The binder covers a largely helical face of a RidA family protein from Gammaproteobacteria, along with the neighbouring loops and a short stretch of strand. It is an antibody Fv, with residues numbered sequentially along each chain. Every structure and binding outcome described here comes from computation, and none from experiment.

Target sequence: MQKDIISTDKAPQAIGTYSQAISVMGGTTVYLSGQIPLIPETMEMVEGDISTQIHQVFKNLTAVCEAADGDLNNIVKLNIFLTDLGHFPIVNTIMAQYFAQPYPARAAVGVKELPKAAQVEMDAVFVK

Starting design: VH: QVQLQQSGAELSKPGASVKMSCKASGYDFNDLSDHWIKQRPGQGLEWIGYIQPRSGKTEYNQNFKDKATLTADKSSSTAYMELSSLTSEDSAVYYCARVYDLKPYWGQGTTLTVSS VL: DIQLTQSPSSLAVSAGDNVTMSCKSSQSFLGDYDELNAIAWYQQKPGQSPKLLIYWVSNRDSGVPDRFTGSGSGTDFTLTISRVQVEDLAIYYCHQYLGRWTFGGGTKLEIK

Here is the predicted structure of the unmutated complex.
């Protein structure tokens, strides 16, 4: 499996916690279903502010990545769904705590609502 | 409470190596990157790099690629920085730091003195 | 990397004055909700380690007097100290802590 960062000065630079693009050749592609901030043991939404909820989503994604014999750094595309895009800088800051460079390709969008009235959901594409 | 406890002061000779430590508590050590910062006497703050303990992945400031080596021991929740080929330019206080949520947390600093 | 430029490099004021100092980043994010909010300010008194004053642009750390105020957005960030006290003699640093970290060069505050 070979993974390369693609970047160009002819497009807006990637300044946050993402890459303009990632190229992958070979390996096994794993599609991760969306994670909301449920606690695995109880299946209840984690109590706390948006930061606490984002941490729980990254912990849930980590567990799934480990079940696929990898870690969060195997994620090549991350999709972020927020009911309030005002939380986007918080996602960036916490993501920098969980991911090493190079960061995945990424999209973030505002949505009207998420399952179980969650404020954040993320899905991903993982390659190892 | 996030806490970072650094190892004690070091006195070394030019050409030697030194390894200092940063023990973390109050959060999951493996999930968060450990950053290192240098401050020479009377000078500003200079970022060295980070290590992600879970993966062992590191990122370095270009100026430190051939000087510093960052490692982590997950079982003891301890990050390490080794400085090689010491010169007087390496005499400084070295800090470890981490961000939890939105706030940076710093260790108390380790003073390194390199003298002949 | 995001460069931080602090100004002025030094200033001297009388006790009781209000002081404003600037930290400017070399790059702007896309705007709207994609902003640089991982900005901190530190106070470093002679012979001491840096002390966190402000994080996330404007959040005061525990125990920091409310006369210290952080503000800003985009590329322009400020630290304001109202009714400056003699004990505020220090060098003040700004810090960007998203991904690869950068520090400003510092602003030295002297009390006449």
């Amino acid at each position: 499996m070979q993974k390369d960062i693609i970047s160009t000065d002819k497009a807006p630079q990637a300044i946050g916690t993402y890459s303009q693009a990632i190229s992958v050749m070979g390996g096994t592609t794993v599609y991760l279903s969306g994670q909301i901030p449920l606690i695995p043991e109880t299946m209840e939404m984690v109590e706390g502010d948006i930061s606490t909820q984002i941490h729980q989503v990254f912990k849930n994604l980590t567990a799934v990545c480990e079940a696929a014999d990898g870690d969060l750094n195997n994620i090549v595309k991350l999709n972020i769904f927020l009911t309030d895009l005002g939380h986007f800088p918080i996602v960036n800051t916490i993501m920098a705590q969980y991911f090493a460079q190079p960061y995945p390709a990424r999209a973030a969008v505002g949505v009207k609502e998420l399952p179980k009235a969650a404020q954040v959901e993320m899905d991903a594409v993982f390659v190892k | 409470q996030v806490q970072l406890q650094q190892s004690g002061a070091e006195l070394s000779k030019p050409g030697a190596s030194v390894k200092m430590s940063c023990k973390a508590s109050g959060y999951d050590f493996n999930d968060l990157s450990d950053h290192w910062i240098k401050q020479r006497p009377g000078q500003g703050l200079e970022w060295i790099g980070y290590i992600q303990p879970r993966s062992g992945k590191t990122e370095y400031n270009q100026n430190f690629k051939d000087k510093a080596t960052l490692t982590a021991d997950k079982s003891s929740s301890t990050a390490y920085m080794e400085l090689s080929s010491l010169t007087s330019e390496d005499s400084a206080v070295y800090y470890c730091a981490r961000v939890y949520d939105l706030k940076p947390y710093w260790g108390q600093g380790t003073t390194l003195t390199v003298s002949s | 990397d995001i460069q931080l430029t602090q100004s002025p490099s030094s200033l001297a004021v009388s006790a009781g004055d209000n002081v404003t100092m600037s930290c400017k980043s070399s790059q702007s994010f896309l705007g709207d909700y994609d902003e640089l909010n991982a900005i901190a300010w530190y106070q470093q008194k002679p012979g001491q380690s840096p002390k966190l004053l402000i994080y996330w642009v404007s959040n005061r750390d525990s125990g920091v007097p409310d006369r210290f105020t952080g503000s800003g957005s985009g590329t322009d960030f400020t630290l304001t100290i109202s009714r400056v006290q003699v004990e505020d003699l220090a060098i003040y640093y700004c810090h960007q802590y998203l991904g690869r970290w950068t520090f400003g060069g510092g602003t030295k505050l002297e009390i006449k």

At the start, the heavy chain lies against target Gln97, Tyr98 and Ala100 and reaches out to His55, Glu66 and Asn73. The light chain covers target Phe88, Pro89 and Asn92 and the loop around Gly16. Each variant is made from, and compared with, the best design so far.

With heavy-chain L102P, the binder is predicted to bind the target less readily. Leu102, in CDR-H3, rests against target Ile90 and Thr93, whereas proline only grazes Thr93. Next door, heavy-chain Asp101 loses its hydrogen bonds to target His55 and Gln97, and new bonds from heavy-chain Ser33 and Gln52 evidently do not compensate. Proline probably has too little reach for this patch and may also constrain the loop. Leucine stays.

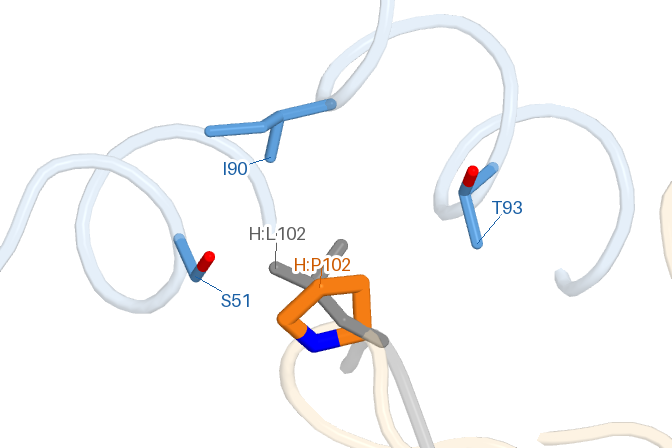
Heavy-chain L102P near target Ser51, Ile90 and Thr93, with the old side chain in gray, the new one in orange and target residues in blue. In every panel, a dashed line is a polar contact in that particular model; the description keeps to bonds found in a majority of the models.

Carrying heavy-chain S33Q, the binder is improved in predicted binding. Ser33, in CDR-H1, makes only marginal contact with target Ala96 and Gln97. Glutamine lies against Gln97 and hydrogen-bonds to the backbone of target Ala96 and Phe99, while heavy-chain Asp101 switches its hydrogen bond from target His55 to Ser51. The longer side chain appears to bring an amide within reach of backbone groups that serine misses. S33Q is carried forward.

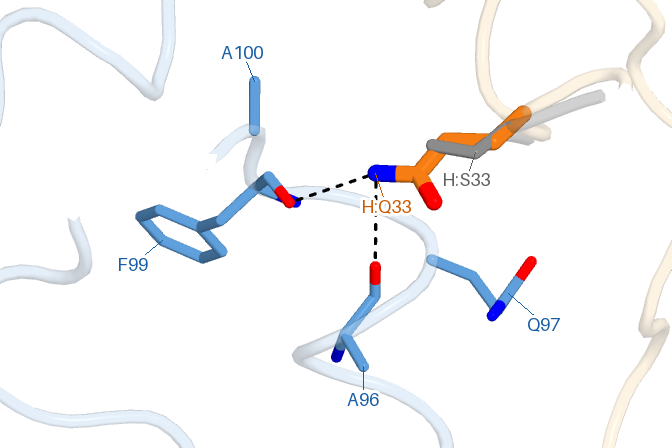
Heavy-chain S33Q with target Ala96, Gln97, Phe99 and Ala100.

The substitution heavy-chain D31I brings a decline in computed binding. Both aspartate and isoleucine at this CDR-H1 position contact target Tyr98, so the added hydrophobicity finds no new partner. Heavy-chain Asp101 moves from target Ser51 back to His55 and away from the like charge of target Asp49. These contacts do not clearly explain the decline, and the substitution is dropped.

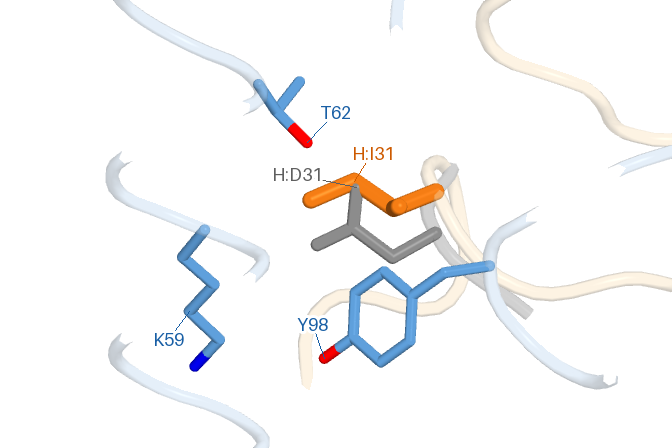
Heavy-chain D31I with target Lys59, Thr62 and Tyr98.

Checked in silico, heavy-chain D31Y together with light-chain A38V looks like an upgrade. Tyrosine keeps the contact with target Tyr98 and extends to Lys59 and Thr62, which neither aspartate nor isoleucine engages. In CDR-L1, valine sits against target Thr93, which alanine only brushes. Nearby, heavy-chain Asp28 meets target Lys59, although heavy-chain Arg54 leaves Thr62 and heavy-chain Tyr50 loses its hydrogen bond to target Gln101. Both larger side chains plausibly fill unused space, but their contributions cannot be separated. Both are kept.

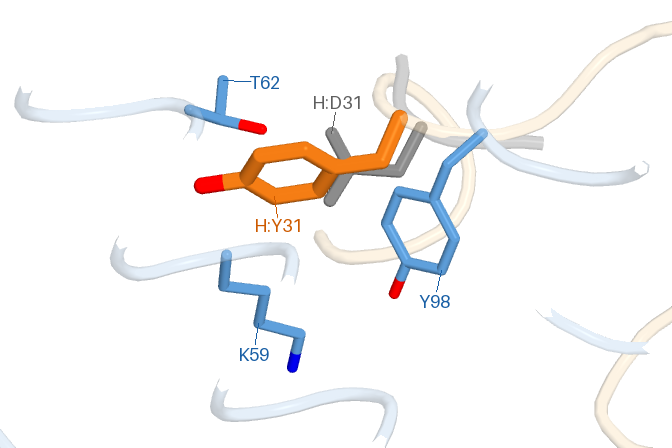
Heavy-chain D31Y with target Lys59, Thr62 and Tyr98.

With heavy-chain V99M and light-chain Y33I, the binder is expected to bind less readily. Methionine in CDR-H3 keeps valine's contact with target Gln97 and adds Thr93. Isoleucine in CDR-L1 touches target Phe88, as tyrosine does, but gives up an aromatic ring and a hydroxyl. Heavy-chain Asp101 gains a backbone hydrogen bond to target His55, and heavy-chain Asp28 loses touch with Lys59. The contacts offer no clear cause, and either substitution could be responsible. Neither is retained.

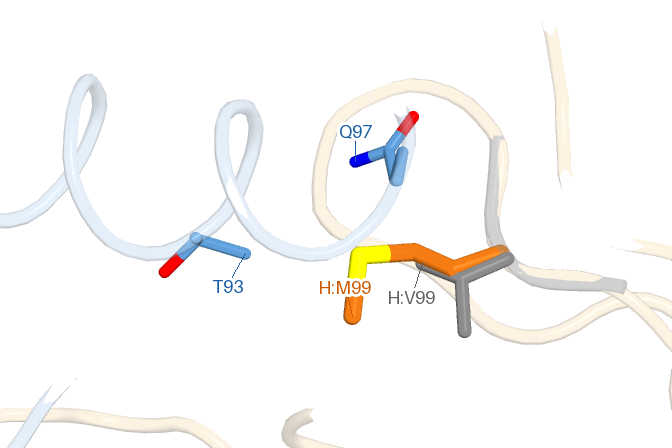
Heavy-chain V99M with target Thr93 and Gln97.

Heavy-chain L102S leaves the binder impaired in modelled binding. Serine loses leucine's contact with target Ile90 and scarcely reaches Thr93. The backbone hydrogen bond from heavy-chain Asp101 to target Gln97 also goes, as does the contact of light-chain Val38 with Thr93. Serine and proline differ greatly in backbone freedom yet give up the same packing, which suggests that leucine's nonpolar bulk is what matters. Leu102 remains.

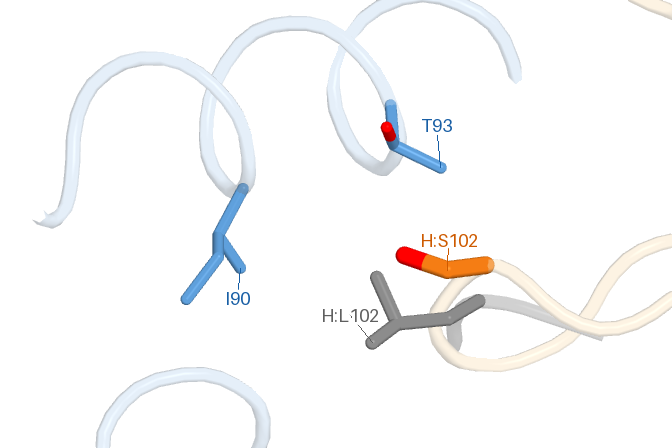
Heavy-chain L102S with target Ile90 and Thr93.

Light-chain V38P is introduced, and the predicted outcome is a large decline. Valine's contact with target Thr93 disappears, and proline finds no lasting partner. On the other chain, heavy-chain Asp101 loses its backbone hydrogen bond to target Gln97. Alanine also makes little contact here, so lost packing alone seems unlikely to account for so large a drop. Proline, with its rigid ring and no backbone NH, may distort the base of CDR-L1. Val38 is retained.

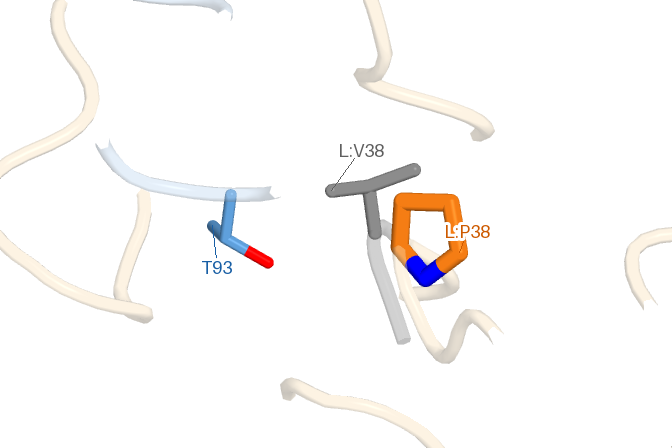
Light-chain V38P with target Thr93.

In the model, light-chain L36M looks like an upgrade. Leu36, in CDR-L1, touches target Ile15, Gly16 and Asn92, and methionine keeps Gly16 and Asn92 but lets go of Ile15. The gains come around it: light-chain Tyr33 meets target Tyr18, light-chain Glu35 forms a backbone hydrogen bond to target Asn92, and light-chain Leu98 reaches target Tyr103. Heavy-chain Tyr50 loses contact with target Ala100. The flexible, unbranched methionine may let the light-chain loops settle more closely onto the surface. This variant becomes the best design so far.

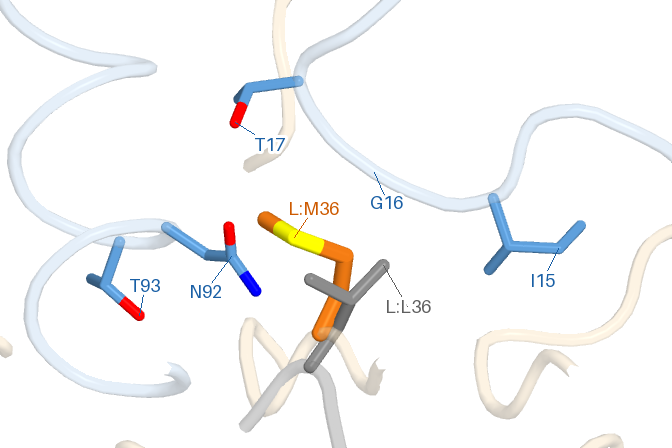
Light-chain L36M with target Ile15, Gly16, Thr17, Asn92 and Thr93.

With heavy-chain K57R and light-chain D34S, the binder is predicted to bind about as before. In CDR-H2, lysine lies against target Ala100, whereas arginine turns toward Asn73 and Asp71 and forms a salt bridge with the latter. Heavy-chain Gln52 loses its hydrogen bond to Asn73. In CDR-L1, serine keeps the contact with target Phe88 but gives up aspartate's hydrogen bond to Asn92 and salt bridge with Arg106, bonding to the backbone of target Ile15 instead. Gains and losses seem to balance, and the pair is not adopted.

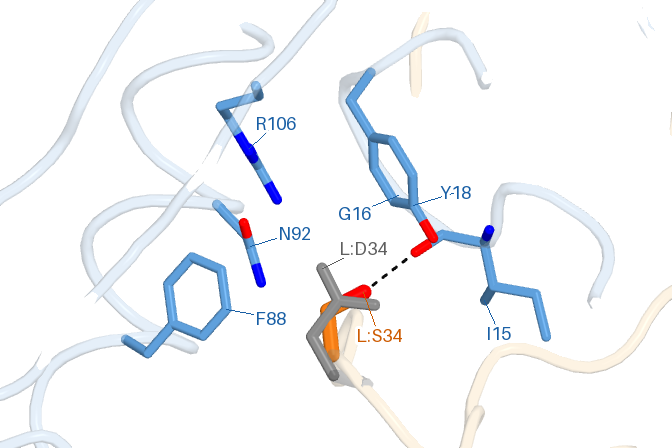
Light-chain D34S with target Ile15, Gly16, Tyr18, Phe88, Asn92 and Arg106.

Carrying light-chain D32G, the binder is essentially unchanged in computed binding. Asp32, in CDR-L1, only skims target Pro12, and glycine makes no persistent contact. A side chain at the edge of the interface probably contributes little, so removing it costs little. The best design so far keeps aspartate.

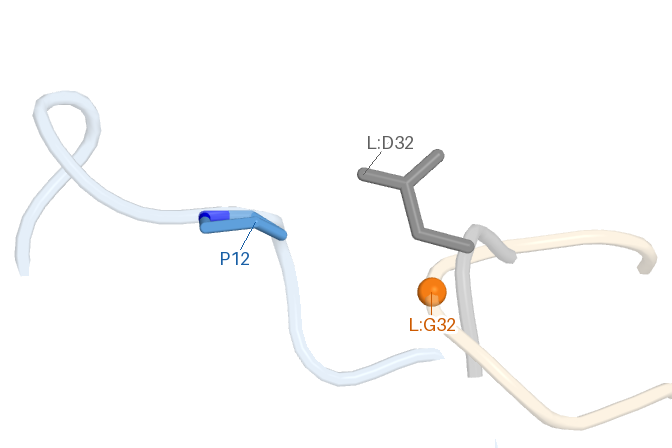
Light-chain D32G with target Pro12.

Heavy-chain K57R, made on its own, gives no appreciable change in predicted binding. Arginine again leaves target Ala100 for Asn73 and a salt bridge with Asp71, and heavy-chain Gln52 again loses its hydrogen bond to Asn73. The new charge pair thus comes at the price of existing interactions, which may be why it brings no net benefit. Lys57 stays.

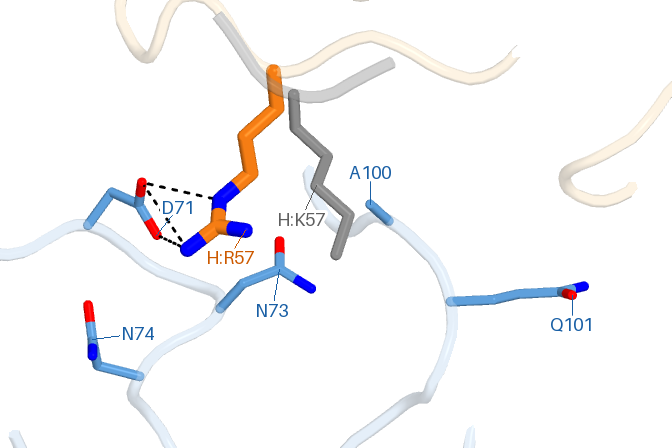
Heavy-chain K57R with target Asp71, Asn73, Asn74, Ala100 and Gln101.

Checked in silico, light-chain D34S alone looks like a wash. Serine stays against target Phe88 and trades the bonds to Asn92 and Arg106 for a hydrogen bond to the backbone of Ile15. The salt bridge therefore appears dispensable, at least when another polar contact replaces it. Since K57R is also neutral alone, their combined result is unlikely to conceal a gain cancelled by a loss. Asp34 is kept.

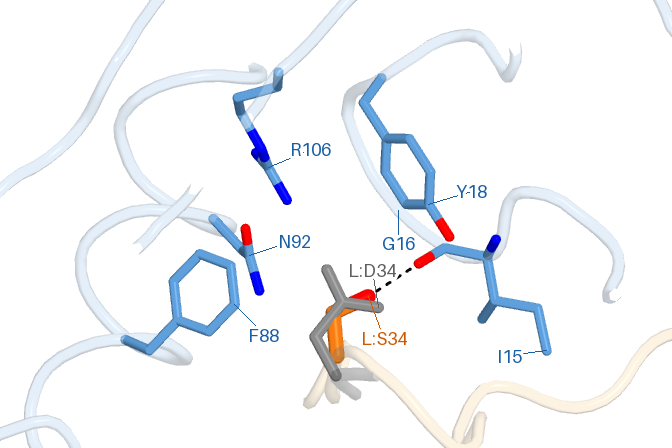
Light-chain D34S with target Ile15, Gly16, Tyr18, Phe88, Asn92 and Arg106.

With heavy-chain Q33N and light-chain D32G, the binder is expected to bind less readily. Asparagine preserves the hydrogen bonds to the backbone of target Ala96 and Phe99, but replaces glutamine's packing against Gln97 with a backbone-to-backbone bond. Glycine again loses the faint contact with target Pro12. Heavy-chain Tyr50 regains target Ala100 and Gln101, while light-chain Leu98 loses target Tyr103. Because D32G alone is neutral, Q33N is the likelier cause: glutamine's extra methylene may provide a fit against Gln97 that both asparagine and serine lack. Neither substitution is carried forward.

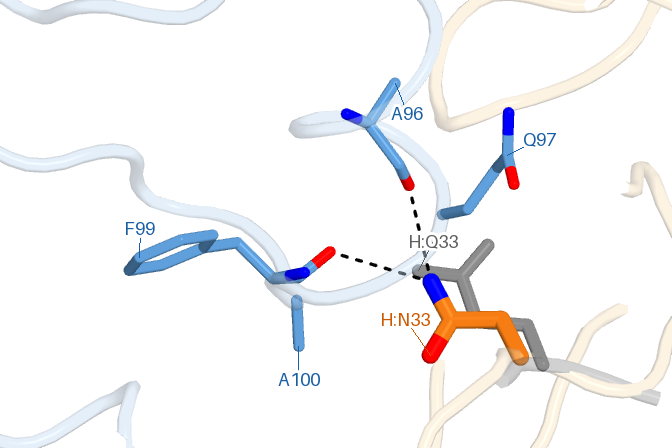
Heavy-chain Q33N with target Ala96, Gln97, Phe99 and Ala100.

Light-chain D34N leaves modelled binding about the same. Asparagine keeps the hydrogen bond to target Asn92 and adds one to the backbone of Ile15, but loses the Phe88 contact and the Arg106 salt bridge. Aspartate, serine and asparagine all perform similarly, presumably because this site offers alternative partners to a small polar side chain. The substitution is not adopted.

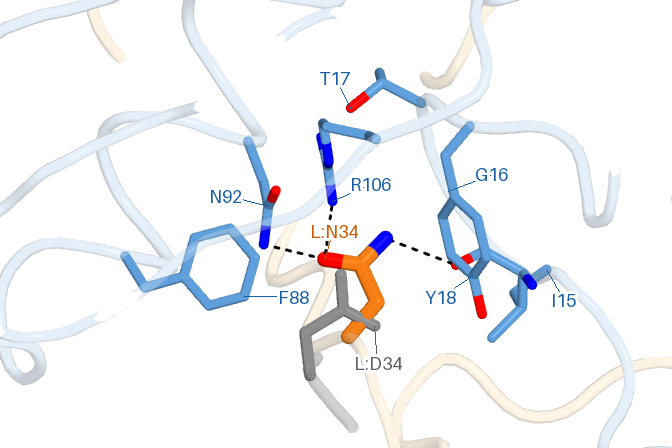
Light-chain D34N with target Ile15, Gly16, Thr17, Tyr18, Phe88, Asn92 and Arg106.

The best design overall carries heavy-chain D31Y and S33Q with light-chain L36M and A38V. Its predicted binding is far better than that of the starting design, and its interface is modelled with confidence.

Final design: VH: QVQLQQSGAELSKPGASVKMSCKASGYDFNYLQDHWIKQRPGQGLEWIGYIQPRSGKTEYNQNFKDKATLTADKSSSTAYMELSSLTSEDSAVYYCARVYDLKPYWGQGTTLTVSS VL: DIQLTQSPSSLAVSAGDNVTMSCKSSQSFLGDYDEMNVIAWYQQKPGQSPKLLIYWVSNRDSGVPDRFTGSGSGTDFTLTISRVQVEDLAIYYCHQYLGRWTFGGGTKLEIK

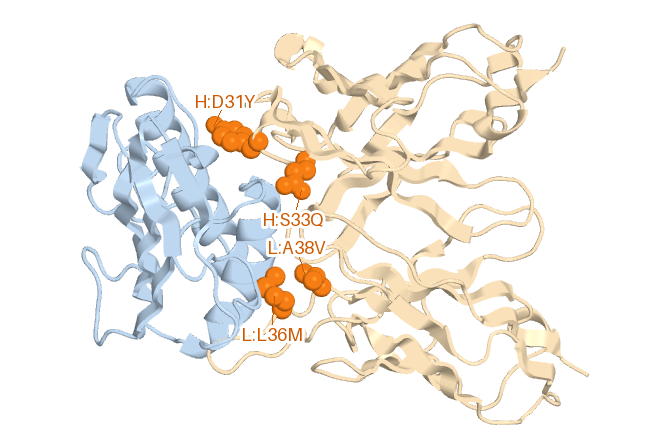
The whole final complex, with the target in pale blue, the binder in pale orange and the side chains that differ from the start as orange spheres.

On this target, the predictions favor close packing along the helix from Phe88 to Tyr98, supported by hydrogen bonds to the backbone at its end. Heavy-chain position 102 needs nonpolar bulk, supplied by leucine, against target Ile90 and Thr93. Heavy-chain position 33 does best with glutamine, which both bonds to target Ala96 and Phe99 and lies against Gln97. Tyrosine at heavy-chain 31, spanning target Lys59, Thr62 and Tyr98, and valine at light-chain 38, against target Thr93, are favored as a pair. Flexible methionine is preferred to leucine at light-chain 36, beside target Gly16 and Asn92.

Charge seems to matter less at the sites where it is varied around the rim: light-chain 34 accepts several small polar residues, light-chain 32 tolerates glycine, and heavy-chain 57 takes lysine or arginine. The predictions argue against proline at light-chain 38 above all, and also against proline or serine at heavy-chain 102, shorter side chains at heavy-chain 33, isoleucine at heavy-chain 31, and the combination of heavy-chain V99M with light-chain Y33I.